The protein component of ribonuclease P from Anaplasma is an RNA-binding protein, and the site considered here mixes flexible, positively charged arginines and lysines with small hydroxyl groups, nonpolar side chains and strand backbone. A binder has to make up for the water it displaces from each of these. The starting design is a 68-residue minibinder.

Target: MRLRGVVTLKKRREFSHARFSGRSASSGGLLLQAVEDPAGPSGSAGLVRVGFTVSKKSGNSVVRNRIRRRLRVVAQDVISASAARGFCYVFVSSSRLSYAKVSDLRSSLVSCLKRLKLYTPASD

Starting binder: QPPPTPEEAETAKFYLEVAAEQGSEEAREALRLAAAAGPRRARLLVYFYDRILKRNSADKYFTYDDDQ

Structure prediction before any mutation:
Amino acid sequence: MRLRGVVTLKKRREFSHARFSGRSASSGGLLLQAVEDPAGPSGSAGLVRVGFTVSKKSGNSVVRNRIRRRLRVVAQDVISASAARGFCYVFVSSSRLSYAKVSDLRSSLVSCLKRLKLYTPASD
Amino acid sequence: QPPPTPEEAETAKFYLEVAAEQGSEEAREALRLAAAAGPRRARLLVYFYDRILKRNSADKYFTYDDDQ
């Protein structure tokens, strides 16, 4: 499934960079990690780079894929519109997200962005 | 040595909880000890997180989504 408005991380090194060199906040079983993009705010043609990890305890492959799809929807809606540019964002899920609805995930993500001072909602 | 930020302690707790849920007795004990530590809670969470989940240990508990 292709994401609109964001570019996905592909390499483990990129995930490690966000984990060990970035800042993070958690809400509702979601941990959001943010790290400055080495290529800067224009590096991916102005698109924000996102990565996803899912806890192995979240359930079988069907449940894990549902969590991934919901996180991708939320990332497209919120990250592209309301997250500060120049950063890479990694979504880390716990087993608590197995039954989370899209609205719960959206609220959790907005909360994380606000706490990191990276929430920049649709501007004037 | 500066105290950990609230964000660092929260991250440490998140990862320790995931490890404990997946059967890590060391992570479960680390959470128990930190919960009893009073003002040292944040320092212990970060200490145990670094010790137990340092580098690639977290890969045992997560799948990375690298689909196109």

Every structure and outcome below comes from computation, and none from measurement. Each step mutates the best design so far, called the incumbent, and is compared with it.

## Step 1: E10Y+T11L

With E10Y+T11L, predicted binding is reduced. In the binder's first helix, Glu10 forms a salt bridge with target Arg115 and a hydrogen bond with target Ser26, while Thr11 hydrogen-bonds to target Ser24. The variant cannot be placed reliably, so the lost charge and the lost threonine hydroxyl both remain possible causes.

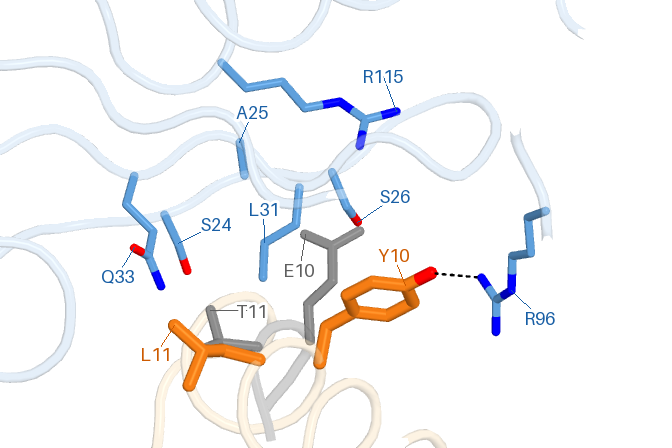
E10Y+T11L near target Ser24, Ser26 and Arg115, with old side chains gray, new ones orange and target residues blue. Each close-up shows one of several predicted models, with close polar atoms joined by dashes; some don't hold up in repeat predictions, and the text doesn't count them.

## Step 2: Y15P+E21A

Y15P+E21A scores far below the incumbent. Binder Tyr15 lies against target Arg19 and Leu31 and hydrogen-bonds to Gln33, and binder Glu21 bonds to target Ser95. Both sets of side-chain bonds become impossible, and proline may also distort the helix. No dependable model of the complex emerges to show which matters more.

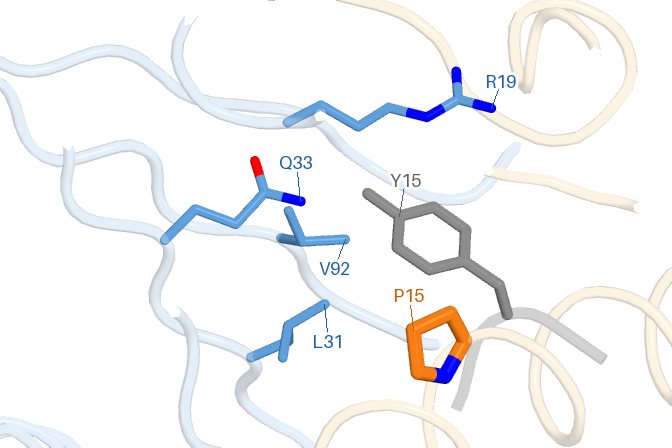
Y15P beside target Arg19, Leu31, Gln33 and Val92.

## Step 3: F14Y+V18A+Q22Y

F14Y+V18A+Q22Y is predicted to destabilize the complex. Binder Phe14 rests on target Gly29, Leu31, Val92 and Ser94, binder Val18 grazes the surface, and binder Gln22 hydrogen-bonds to target Ser55. A hydroxyl in a largely nonpolar patch or a bulky ring at position 22 could be costly, but the variant's placement is too uncertain to say.

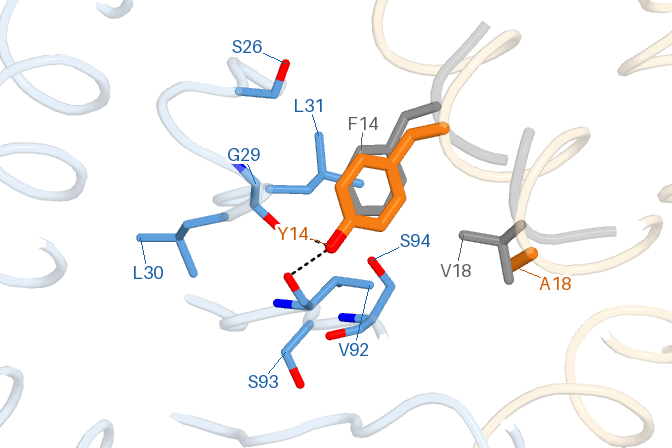
F14Y+V18A with target Gly29, Leu31, Val92 and Ser94.

## Step 4: T63D

T63D improves predicted binding and is carried forward. Thr63, on the binder's strand, pairs with the backbone of target Val54 and hydrogen-bonds to target Arg68. Aspartate keeps the backbone pairing and forms salt bridges with both Arg64 and Arg68 of the target. A negative charge between two arginines probably explains the gain. Binder Asp66 also picks up a salt bridge with target Arg12.

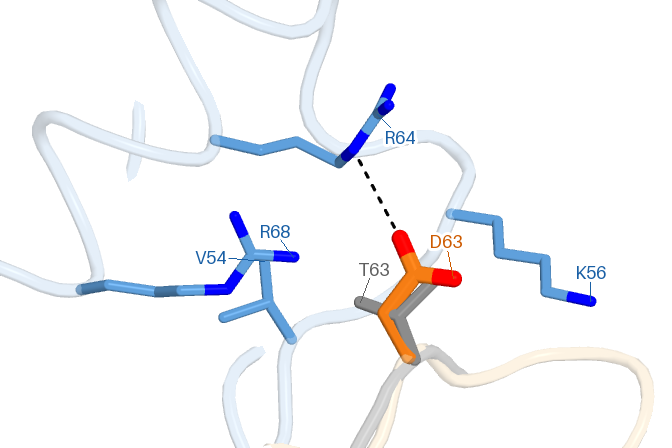
T63D among target Val54, Lys56, Arg64 and Arg68.

## Step 5: Q22N+L44R+N56G

Q22N+L44R+N56G scores above the incumbent and replaces it. The shorter binder Asn22 keeps the hydrogen bond to target Ser55, trading glutamine's packing against target Lys56 and Lys57 for a bond to the Lys57 backbone. Neighbouring binder Glu21 now reaches Ser55 and Lys57 too. Binder positions 44 and 56 make no lasting target contact before or after, but could act through charge or loop shape, so the credit cannot be assigned.

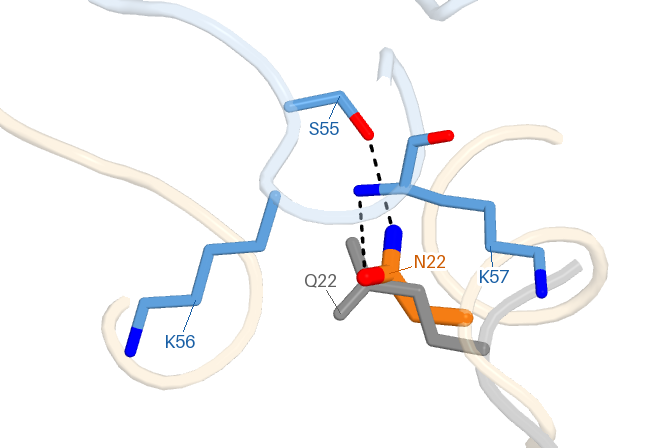
Q22N next to target Ser55, Lys56 and Lys57.

## Step 6: E21M+F62E

Predicted binding is greatly reduced by E21M+F62E. Methionine cannot reproduce the hydrogen bonds from binder Glu21 to target Ser55 and Ser95. Glutamate puts a charge where binder Phe62 covers target Thr53, Ser55 and Val92, an uncharged patch. Either mismatch might be responsible, and the variant has no trustworthy bound structure.

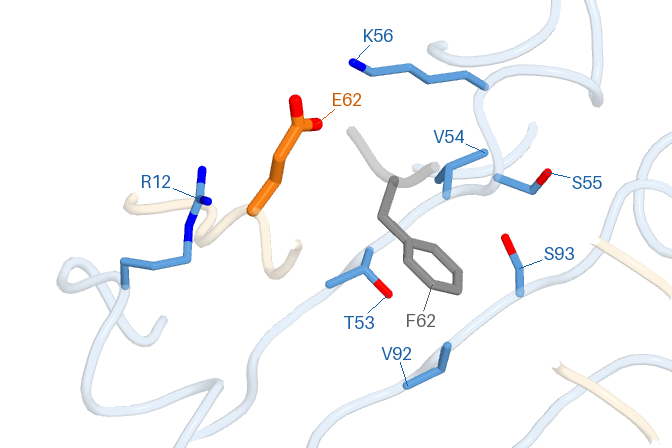
F62E laid onto the earlier design's pose, near target Thr53, Ser55 and Val92.

## Step 7: F62L

F62L is predicted to stabilize the complex and gives the new incumbent. Binder Leu62 still touches target Thr53 but gives up the ring's contacts with Ser55 and Val92, while binder Asn22 gains packing against target Lys57. The contacts alone do not explain the gain. A smaller nonpolar side chain may fit more easily beside the paired strands.

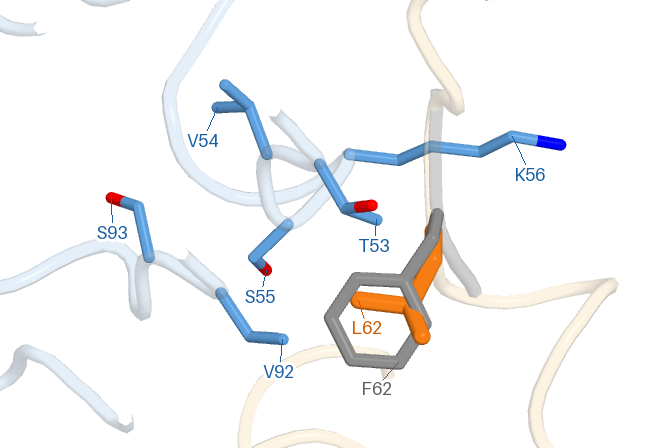
F62L facing target Thr53, Ser55 and Val92.

## Step 8: N22S+D66A

N22S+D66A falls far below the incumbent. Binder Ser22 only brushes target Ser55 and Lys57, apparently too short for asparagine's hydrogen bonds. In the binder's tail, Ala66 retains contact with target Phe15 but loses Lys10 and the salt bridge to Arg12, and binder Asp59 loses its Arg12 bridge as well. Two polar attachments disappear together, so their separate costs are unknown.

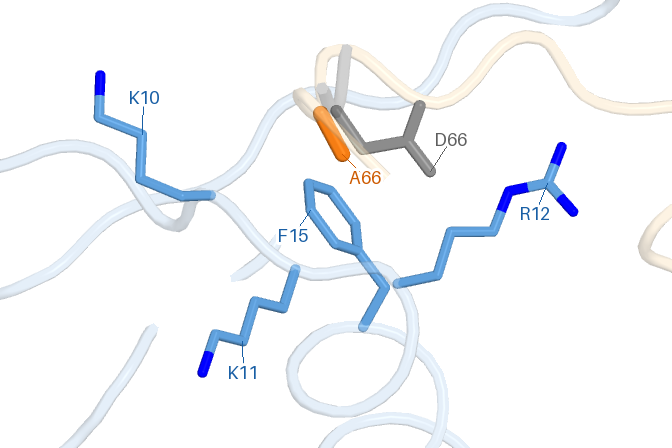
D66A beside target Lys10, Arg12 and Phe15.

## Step 9: D66E

D66E leaves predicted binding essentially unchanged, and the incumbent keeps Asp66. Binder Glu66 preserves the salt bridge with target Arg12 and lies against that arginine instead of target Lys10 and Phe15. With the charge retained, the extra length seems to matter little.

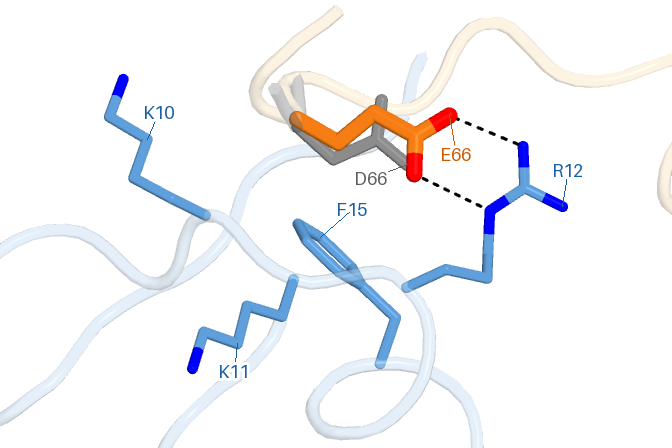
D66E with target Lys10, Arg12 and Phe15.

## Step 10: K60H+Y61N+L62A

K60H+Y61N+L62A is predicted to destabilize the complex severely. Binder Lys60 and Tyr61 hold target Lys56 through their backbones, and binder Leu62 touches target Thr53. Backbone bonds depend on local shape, so replacing three consecutive side chains may disturb the entry into the binder's strand. The variant yields no reliable pose in which to check this.

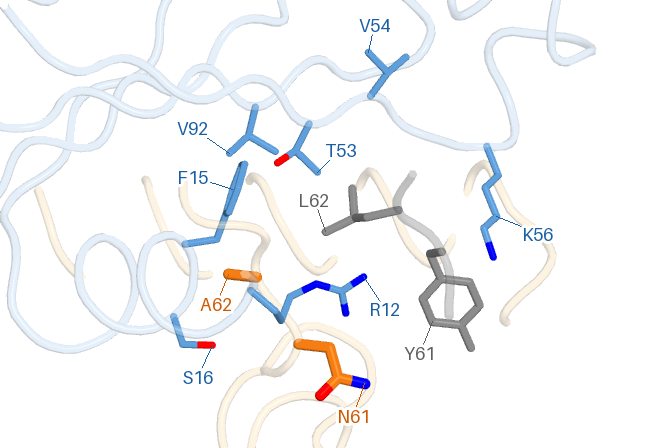
Y61N+L62A laid onto the earlier design's pose, near target Thr53, Val54 and Lys56.

## Step 11: L62Y

With L62Y, predicted binding is sharply reduced. Binder Tyr62 reaches beyond target Thr53 to Val54, Ser55 and Val92, yet binder Asp63 and Asp65 lose their packing against target Arg64 and Arg68, respectively. Leucine has now outscored both aromatic residues, which suggests that a ring here shifts the strand unfavourably. Burying tyrosine's hydroxyl may add to the cost.

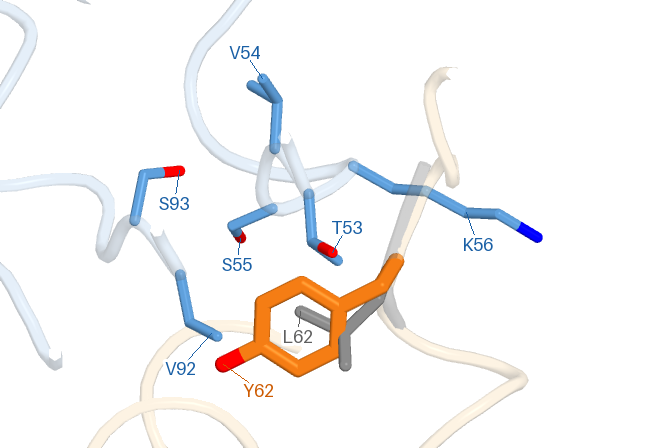
L62Y against target Thr53, Val54, Ser55 and Val92.

## Step 12: F14T

F14T scores far below the incumbent. Binder Phe14 spans target Gly29, Leu30, Leu31, Val92 and Ser94, whereas threonine reaches only Leu31. This single mutation points to the ring as a major nonpolar anchor. Threonine's branched side chain is also less suited to a helix.

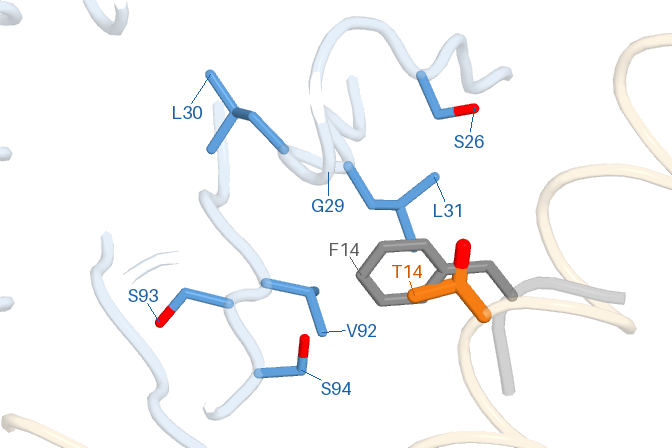
F14T over target Gly29, Leu30, Leu31, Val92 and Ser94.

## Step 13: E7L+L62A+D67E

A large reduction in predicted binding follows E7L+L62A+D67E. Binder Leu7 touches target Ala25, where glutamate only skims Ser24. Binder Glu67 reaches target Met1 and Arg72 but loses aspartate's backbone-to-backbone pairing with Lys10, though a hydrogen bond remains. Binder Ala62 hardly meets the target, and binder Tyr49 loses its bond to target Arg19. The new contacts apparently fail to offset a looser strand and tail, but no single mutation can be blamed.

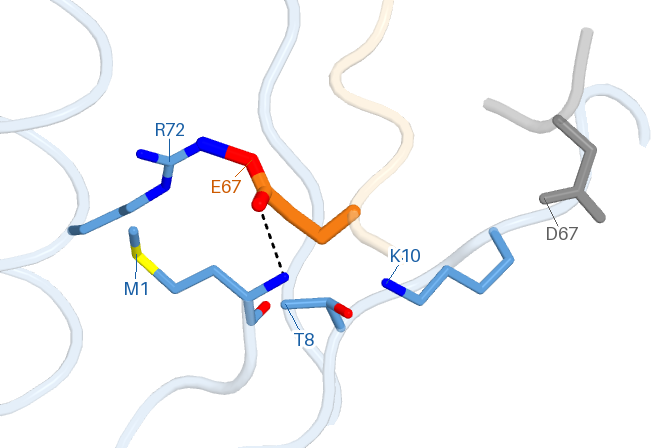
D67E near target Met1, Lys10 and Arg72, with the old binder laid onto the new pose.

## Step 14: L53Y+D66E

Predicted binding is improved by L53Y+D66E, and both mutations enter the incumbent. In the binder's third helix, Leu53 meets target Arg19 through a backbone hydrogen bond, while Tyr53 packs against that residue. Aromatic rings often suit arginine's flat charged group. Binder Glu66 again bridges to target Arg12. Since D66E alone is neutral in step 9, tyrosine probably supplies the gain, alone or in concert with Glu66.

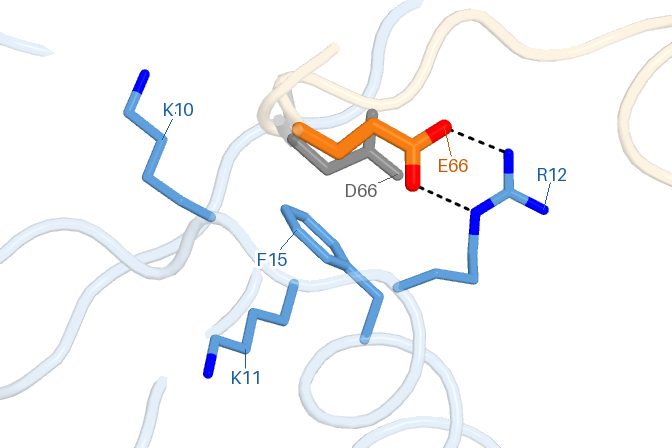
D66E alongside target Lys10, Lys11, Arg12 and Phe15.

## Step 15: Y53L+E66F

Y53L+E66F scores below the incumbent. Binder Leu53 returns to its backbone bond with target Arg19. Binder Phe66 spreads over target Lys10, Lys11, Arg12 and Phe15 but cannot form a salt bridge. Removing Tyr53 could account for the decline by itself, so the lesson for Phe66 is only that its broader contact does not compensate.

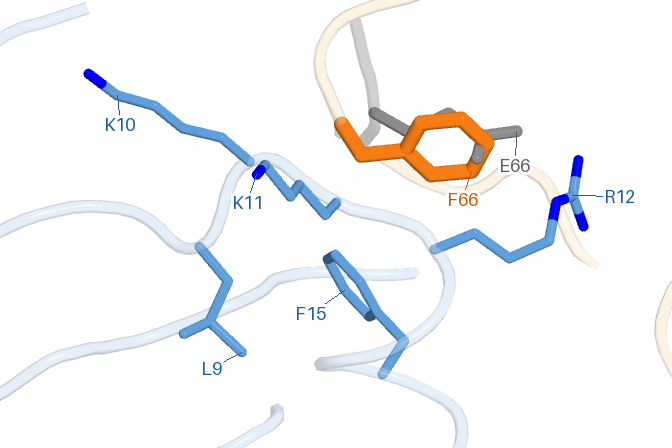
E66F among target Lys10, Lys11, Arg12 and Phe15.

## Step 16: V18N

V18N is predicted to destabilize the complex. Binder Val18 sits against target Ser94, and asparagine instead hydrogen-bonds to target Ser55. Meanwhile binder Glu21 loses its own bond to Ser55, along with its packing and backbone bond at target Ser95. The new amide appears to compete with an existing network, displacing more than it adds.

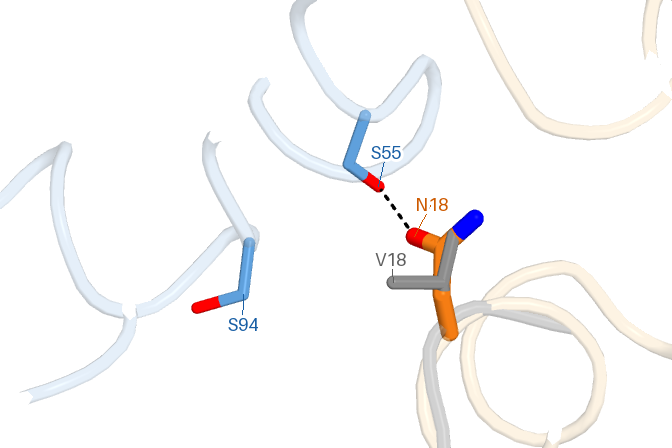
V18N near target Ser55 and Ser94.

## Step 17: E10N

E10N reduces predicted binding. Binder Asn10 keeps a hydrogen bond to target Ser26 but loses the packing there and the salt bridge with target Arg115. A long acidic side chain seems useful at this position, which also fits the result with tyrosine in step 1.

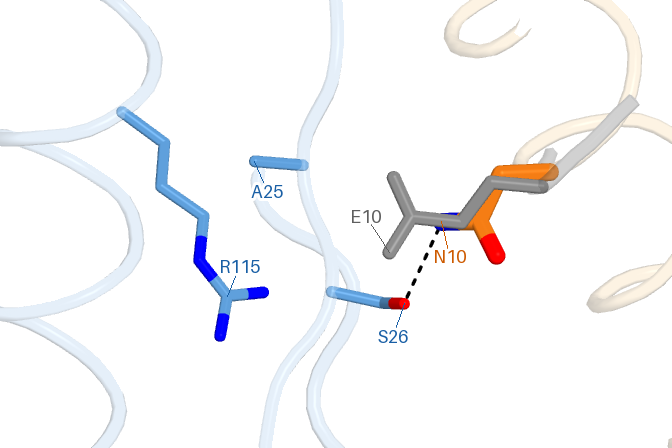
E10N beside target Ala25, Ser26 and Arg115.

## The resulting design

The best design overall is the incumbent from step 14, carrying Q22N+L44R+L53Y+N56G+F62L+T63D+D66E. It scores far above the starting binder, and its interface is predicted with confidence.

Final binder: QPPPTPEEAETAKFYLEVAAENGSEEAREALRLAAAAGPRRARRLVYFYDRIYKRGSADKYLDYDEDQ

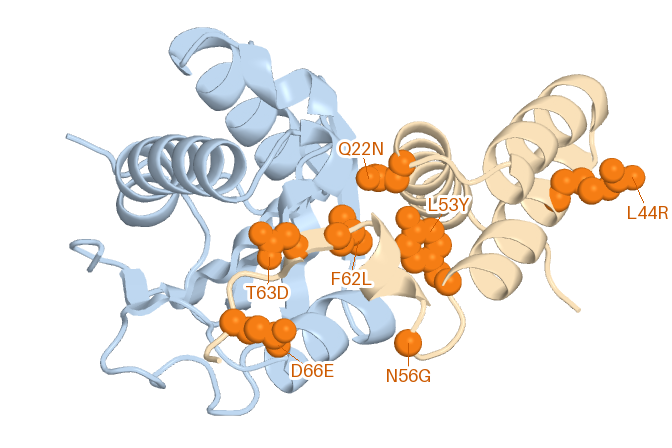
The whole final complex, with the target pale blue, the binder pale orange and side chains that differ from the start as orange spheres.

## What this target wants

The predictions favor a binder whose strand and flanking residues pair with the backbone of target Lys56, Val54, Phe52 and Lys10, with acids placed to meet particular basic residues. Binder Asp63, between target Arg64 and Arg68, has the most direct support. Binder Asp65 meets target Lys10 and Arg72, while binder Asp59 and either acid at position 66 meet target Arg12. Binder position 62 faces uncharged surface and does best with the medium-sized, nonpolar leucine.

Along the binder's first helix, the models favor Phe14 over the patch around target Leu31 and Val92, Glu10 toward target Arg115, and a small nonpolar Val18. Evidence from combined mutations also supports binder Tyr15 near target Gln33, binder Glu21 and Asn22 as hydrogen-bond partners for target Ser55, and binder Tyr53 joining Tyr49 against target Arg19.

The predictions argue against shrinking binder Phe14, neutralizing Glu10, putting a ring at position 62, or adding a polar group at position 18 that competes with Glu21. Proline in the first helix and alanine or glutamate at position 62 also look risky, though they appear only alongside other mutations. A side chain that touches more of the target can still lower predicted binding when its neighbours lose their own contacts.